# Design review: a minibinder against a viral histone-like protein

The target is a viral histone-like protein from Prevotellaceae.

Target sequence: MAIQCTLEKSRTDEKYFARARKTGKVGMKEIAEEIQRNCSATCSDVTLVLTEFMDVIRDHLLNGEEVTVEGFGSFHIRVTSDSVENPADFKKSNIKGVNLNFRQEAKRDAVTWKLTHSLTDNATIEIR

Starting binder sequence: SQRERIRFYAEQFQDLLRAFARDPRSSELYGMAVLMALGFEVVALHFESRGDEEVARIFRAAVEVAERALREGRLDEEAWDEVLRLAS

Predicted structure:
Amino acid sequence: MAIQCTLEKSRTDEKYFARARKTGKVGMKEIAEEIQRNCSATCSDVTLVLTEFMDVIRDHLLNGEEVTVEGFGSFHIRVTSDSVENPADFKKSNIKGVNLNFRQEAKRDAVTWKLTHSLTDNATIEIR
Amino acid sequence: SQRERIRFYAEQFQDLLRAFARDPRSSELYGMAVLMALGFEVVALHFESRGDEEVARIFRAAVEVAERALREGRLDEEAWDEVLRLAS
């Protein structure tokens, strides 16, 4: 599983840099369903459950998806690189950082902690 | 033992919450604390669903204190000591 990047031309200096490709978004409902599928109901090992949680999150992030936590914000991968004048000269060694970034919502205190409800609901769409 | 591992995870989370409390405007620390709280909640729900209330209770208690810390920008150390006691 590899981080997909595109080369982008900076409008200010006409040089090329790498940007992580954004492919979509995923919310905690989808992640909870994934964990339920991946963890046996008989799993009695706290470490395995935590590891599965982290693996599911990491896999979505490395696939270029934003992980949205309602009321708190979203996680995404950010790539930093050297800028080069000629895109043909760009090499993987020009990648200088791969970081987990979190964009928080503007109001922290407006959020009731509802993760438990989201993770335990087998949410289906009801048309009302 | 599982209790020793739970206590270790609770201690790691305590350190993260303390770091957050020292710099509550850091998006990075806030995000890391949110992520850890989500992981603890997943564990609580998993163990609750399998009927292991003893384990589930420890993780739920930790999530409650962490949620307040994330909201207030400070860690209630006395409340966290109770989490550690439950994990002992």

Every structure and every effect on binding here is computed rather than measured, resting on a model's assessment of the predicted interface.

## Trial 1: G31→D and L38→I

G31→D with L38→I: a far worse binder, by prediction. Both positions lie on the binder's second helix, where G31 grazes target F75 and F102, and L38 rests against target M28, F53 and V69. The variant has no reliable placement on the target. A charge beside aromatic rings could be responsible, as could isoleucine's branching near the backbone, but the effects cannot be separated. The starting design remains the current lead.

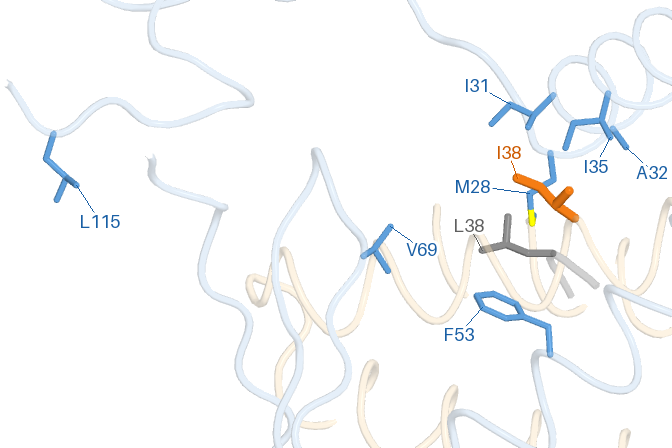
L38→I, with the old side chain in gray, the new one in orange, and target residues including M28, F53 and V69 in blue. Dashes in these pictures mark polar contacts in a single prediction; some don't hold up in repeat predictions, and the text doesn't count them.

## Trial 2: Y9→M

Here is the call for Y9→M: predicted binding is about flat. On the first helix, Y9 lies against target V46, T47 and L50 and hydrogen-bonds to T47. Methionine keeps V46 and L50 but gives up T47. Elsewhere, binder M36 picks up target L50 and M54, while binder R50 stops packing against target C43. The gains may offset the losses, and the change is not kept.

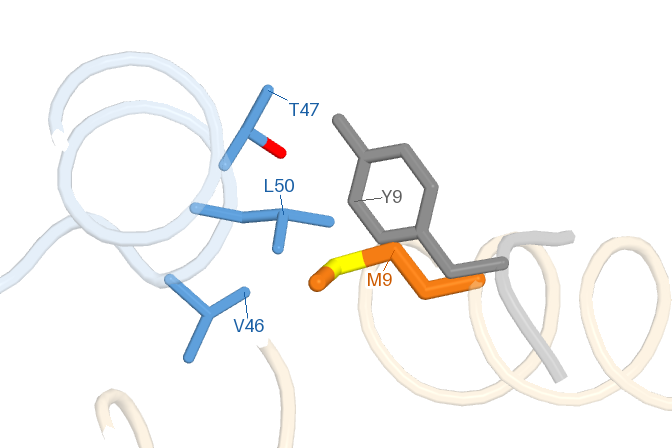
Y9→M beside target V46, T47 and L50.

## Trial 3: L35→W

There is reason to expect that L35→W makes binding to the target much weaker. On the second helix, L35 fits against target F53, M54 and F75; with tryptophan, no credible complex emerges. Tryptophan is also hydrophobic, so its large, rigid ring system is the likely difficulty. The current lead keeps L35.

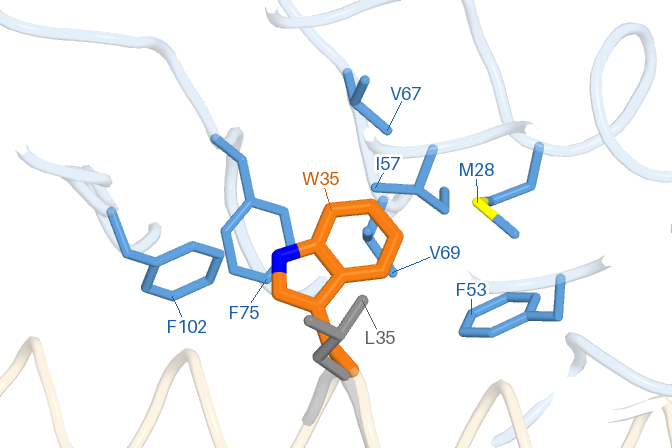
L35→W laid onto the earlier design's pose, among target residues including F53, I57 and F75.

## Trial 4: L35→E

L35→E: a much poorer binder in the prediction. Leucine's contacts with target F53, M54 and F75 give way to an uncertain binding arrangement. Glutamate is much nearer leucine in size, so the probable cost here is burying a charge among nonpolar side chains. The change is dropped.

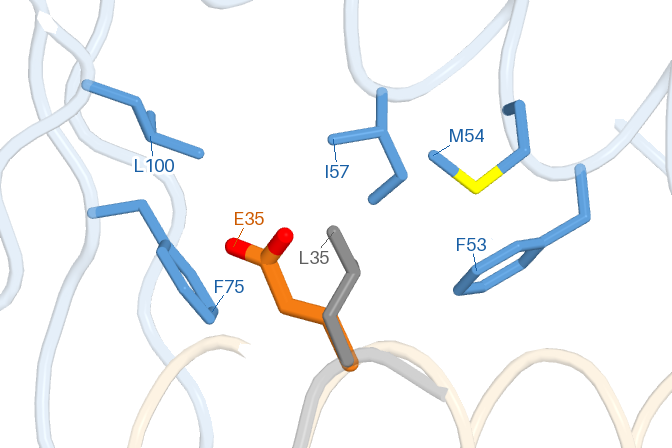
L35→E overlaid on the earlier pose, near target F53, M54 and F75.

## Trial 5: V43→L

The call for V43→L is that predicted binding is sharply down. V43, on the second helix, meets target V46, V49 and L50, whereas the leucine variant cannot be placed with confidence. Leucine adds just one carbon, which suggests that the helices pack too closely here for a longer side chain. V43 stays.

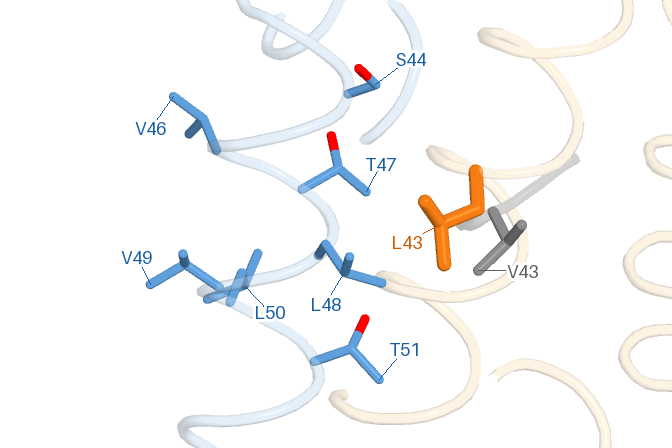
V43→L facing the target stretch that includes V46, V49 and L50.

## Trial 6: V34→M

There is reason to expect that V34→M leaves binding neither appreciably stronger nor weaker. Both side chains reach from the second helix to target F72, so the hydrophobic contact survives. Binder F47 gains target D45, while binder R50 loses its packing and hydrogen bond with target C43. The current lead retains valine.

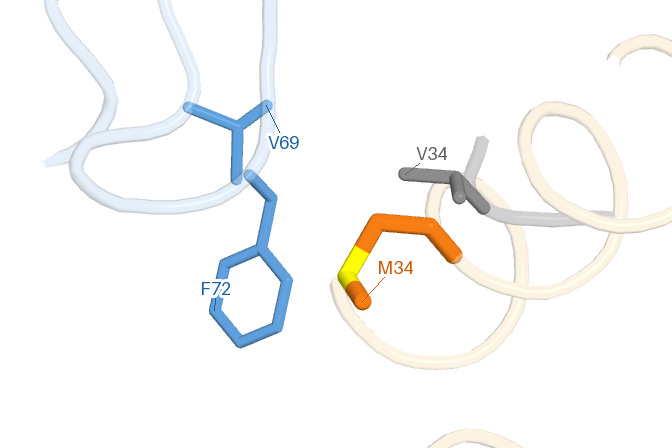
V34→M next to target V69 and F72.

## Trial 7: A37→M

A37→M: a better binder, as modelled. Alanine at this second-helix position has no consistent contact with the target, but methionine reaches target F72. Its long, flexible side chain plausibly covers aromatic surface that a methyl group cannot. A new hydrogen bond from binder S27 to target Q104 may also help. This variant becomes the current lead.

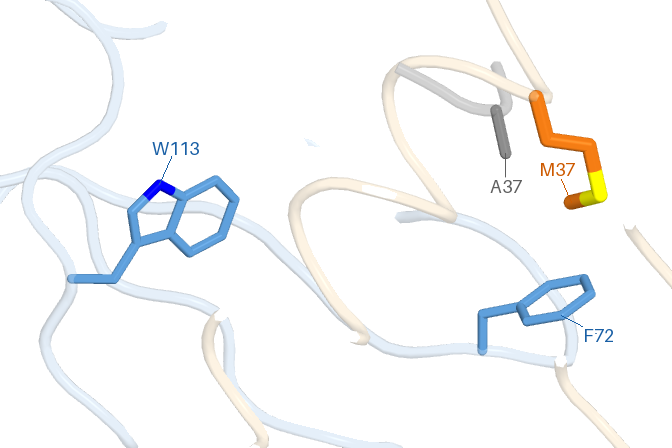
A37→M with target F72 and W113.

## Trial 8: S27→A and L35→Q

Here is the call for S27→A with L35→Q: computed binding is far down. In the current lead's second helix, S27 hydrogen-bonds to target Q104 and L35 contacts target F53 and F75. The variant finds no dependable position. Alanine removes a hydroxyl and glutamine brings a polar amide to a hydrophobic patch, so either could be at fault. Neither is kept.

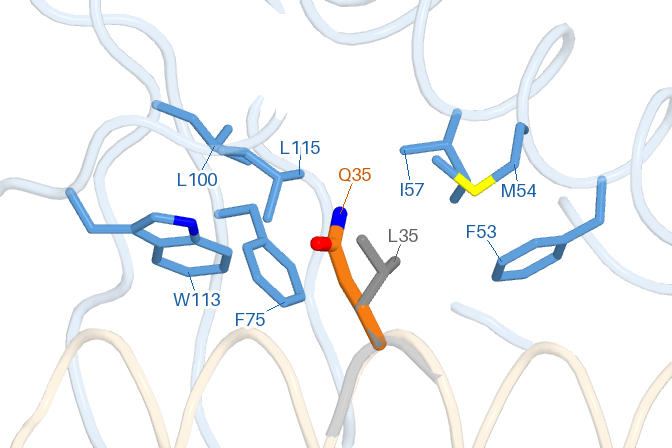
L35→Q superimposed on the earlier pose, with target residues including F53, F75 and W113.

## Trial 9: L38→M

There is reason to expect that L38→M makes binding stronger. In the current lead, L38 touches target M28 and F53. Methionine holds both and extends to target V69 and F75, probably because an unbranched chain can bend further into this hydrophobic cluster. The change joins A37→M in the current lead.

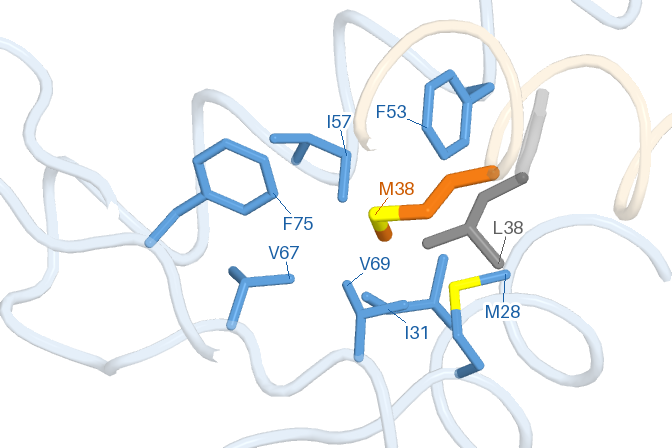
L38→M among target residues including M28, F53, V69 and F75.

## Trial 10: V55→F

V55→F: essentially no change in predicted binding. V55, on the third helix, only brushes target V46, and phenylalanine makes no lasting target contact despite its size. The position seems peripheral. Binder R50 also loses its hydrogen bond to the backbone of target C43, at no evident cost. The change is not carried forward.

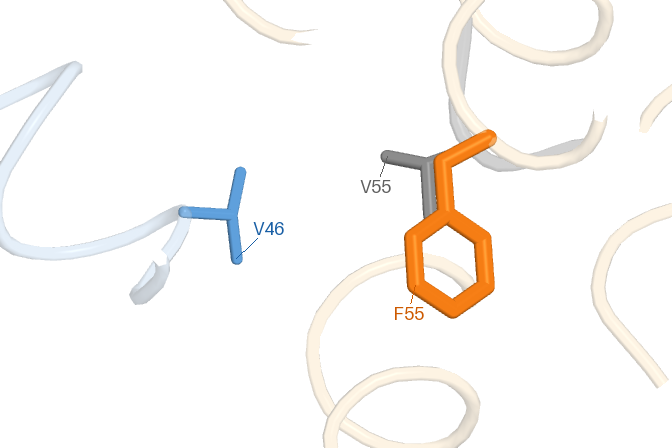
V55→F shown with target V46.

## Trial 11: L70→M

The call for L70→M is that modelled binding is down. From the third helix, L70 sits against target F72, while methionine hardly meets that ring. A compact, branched side chain may hold this contact more steadily than a flexible one. The current lead keeps L70.

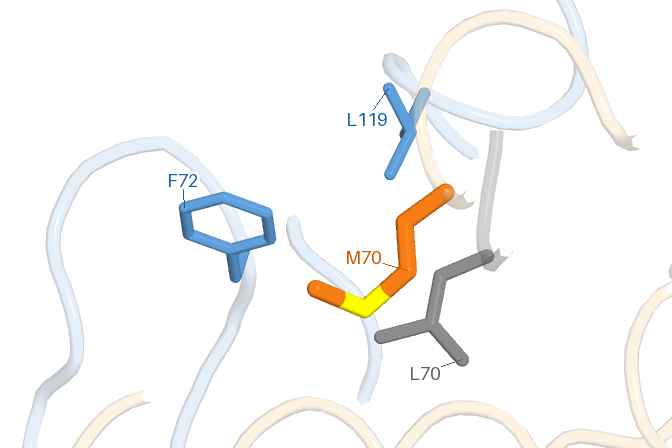
L70→M with target F72 and L119.

## Trial 12: Q2→L and V34→N

There is reason to expect that Q2→L with V34→N weakens binding greatly. Q2, on the first helix, touches target V46 and hydrogen-bonds to the backbone of target S44 and V46. Binder V34 now nestles among target V69, F72, F75 and F102. No trustworthy complex is predicted for the variant. Leucine's side chain cannot form those hydrogen bonds, and asparagine is polar for such a pocket, so both are suspects. Both are discarded.

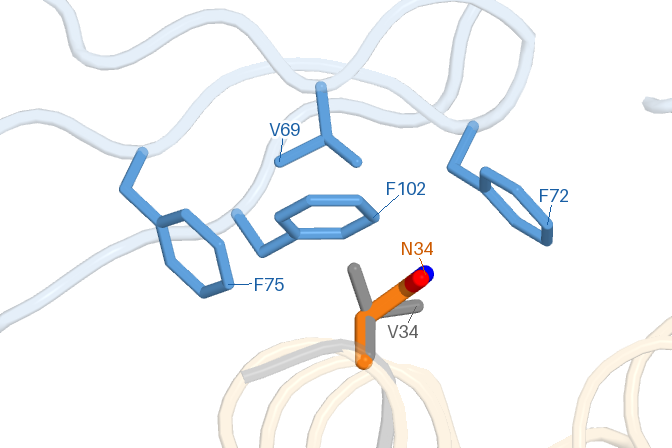
V34→N laid onto the earlier pose, amid target V69, F72, F75 and F102.

## Trial 13: L70→I

L70→I: about the same predicted binding. Isoleucine preserves leucine's contact with target F72, which supports the idea that a branched side chain suits this site better than methionine does. The hydrogen bond from binder R50 to the backbone of target C43 again disappears without apparent penalty. The current lead is unchanged.

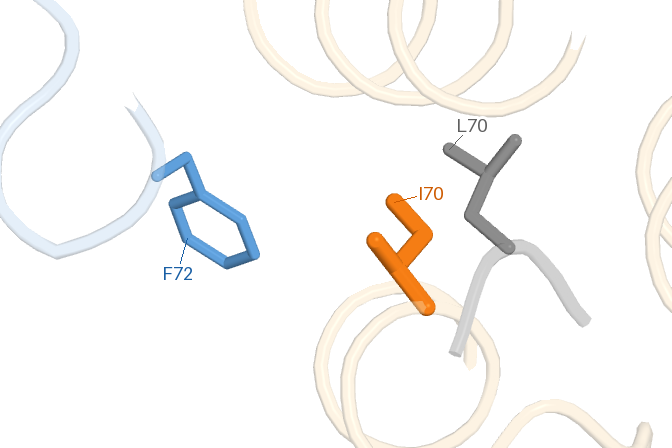
L70→I beside target F72.

## Trial 14: Q2→H and H46→Q

Here is the call for Q2→H with H46→Q: predicted binding is up. At binder position 2, histidine keeps the packing and backbone hydrogen bond with target V46, loses the bond to target S44, and adds contact with target D45. On the second helix, H46 meets target C39 and V49 and hydrogen-bonds to the backbone of target C43; glutamine retains only V49.

Binder F47 also gains target D45, while binder R50 loses a hydrogen bond to the backbone of target A41. A closer fit around D45 might outweigh the losses, but the contacts do not clearly explain the gain, and neither change can be credited alone. Both enter the current lead.

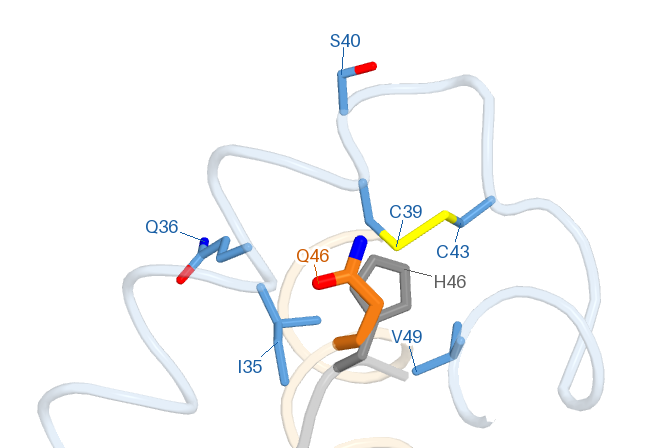
H46→Q near target residues including C39, C43 and V49.

## Trial 15: V34→T

There is reason to expect that V34→T makes binding far weaker. Valine contacts target V69, F72, F75 and F102, and the threonine variant has no convincing placement. The two residues have nearly the same shape, with a hydroxyl replacing a methyl. Since methionine is tolerated here in the starting design, polarity is the likely problem, as it may be for asparagine in trial 12. V34 stays.

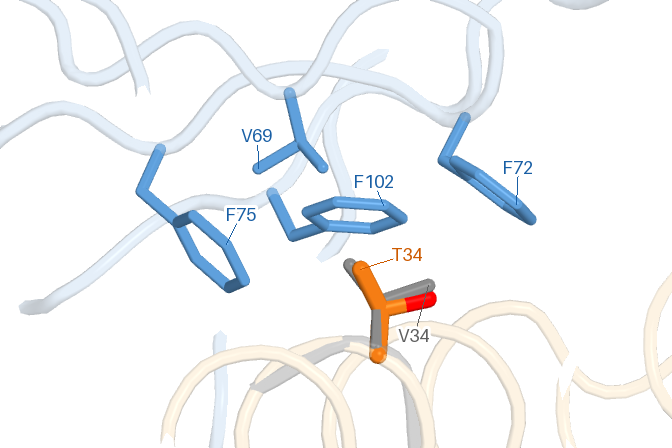
V34→T overlaid on the earlier pose, with target V69, F72, F75 and F102.

## Trial 16: L35→R and R50→K

L35→R with R50→K: a far worse binder, as computed. On the current lead's second helix, L35 lies against target F53 and W113, while R50 only skims target C43 and S44. The variant's contacts cannot be reliably assigned. The earlier results at position 35 point to the long, charged arginine, although R50→K is never tested alone. Neither change is adopted.

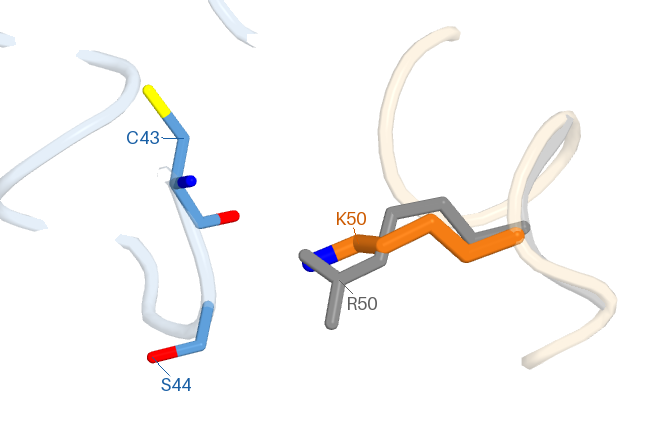
R50→K superimposed on the earlier pose, near target C43 and S44.

## Trial 17: Y30→F

The call for Y30→F is that predicted binding is roughly flat. At this second-helix position, both rings contact target F72, F102 and Q104, suggesting that the tyrosine hydroxyl contributes little. The current lead keeps Y30.

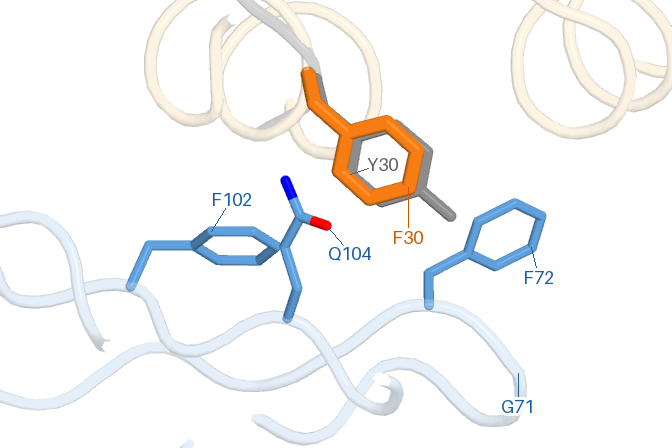
Y30→F with target G71, F72, F102 and Q104.

## The resulting design

The best design overall comes from trial 14 and carries Q2→H, A37→M, L38→M and H46→Q. It is predicted to bind far better than the starting design, with a confidently modelled interface.

Final binder sequence: SHRERIRFYAEQFQDLLRAFARDPRSSELYGMAVLMMMGFEVVALQFESRGDEEVARIFRAAVEVAERALREGRLDEEAWDEVLRLAS

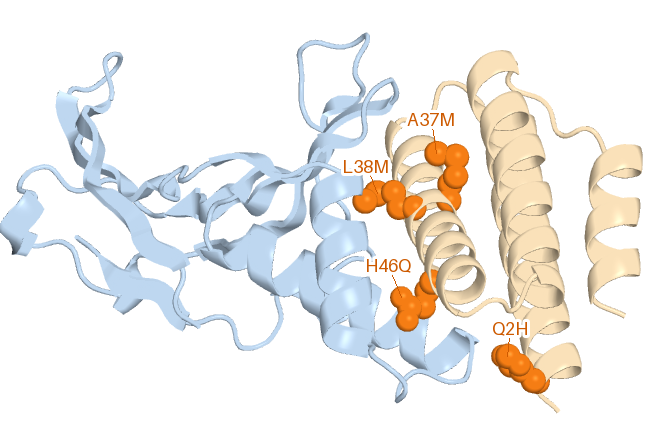
The whole final complex, with the target in pale blue, the binder in pale orange, and side chains that differ from the start as orange spheres.

## What this target wants from a binder

The predictions favor a closely fitted hydrophobic face on the binder's second helix. Position 34 needs a nonpolar side chain against target V69, F72, F75 and F102. Leucine suits position 35, beside target F53, and compact valine suits position 43, against target V46, V49 and L50. Methionine is favored where its reach adds contact: at position 37 toward target F72, and at position 38 among target M28, F53 and V69. Target F72 is also met by an aromatic ring at binder position 30 and by leucine or isoleucine at position 70.

A second patch centers on target D45 and V46. Binder H2, I6, Y9, F47 and F59 gather around V46, and binder R5 forms a salt bridge with D45, though of these only positions 2 and 9 are tested. Binder H2 and Q46 are favored as a pair, while the hydrogen bond from binder R50 to target C43 appears dispensable.

The predictions argue against polarity at binder position 34, charge or great bulk at 35, extra length at 43, and methionine at 70. They favor keeping the snug nonpolar core intact and extending side chains only where hydrophobic target surface remains within reach.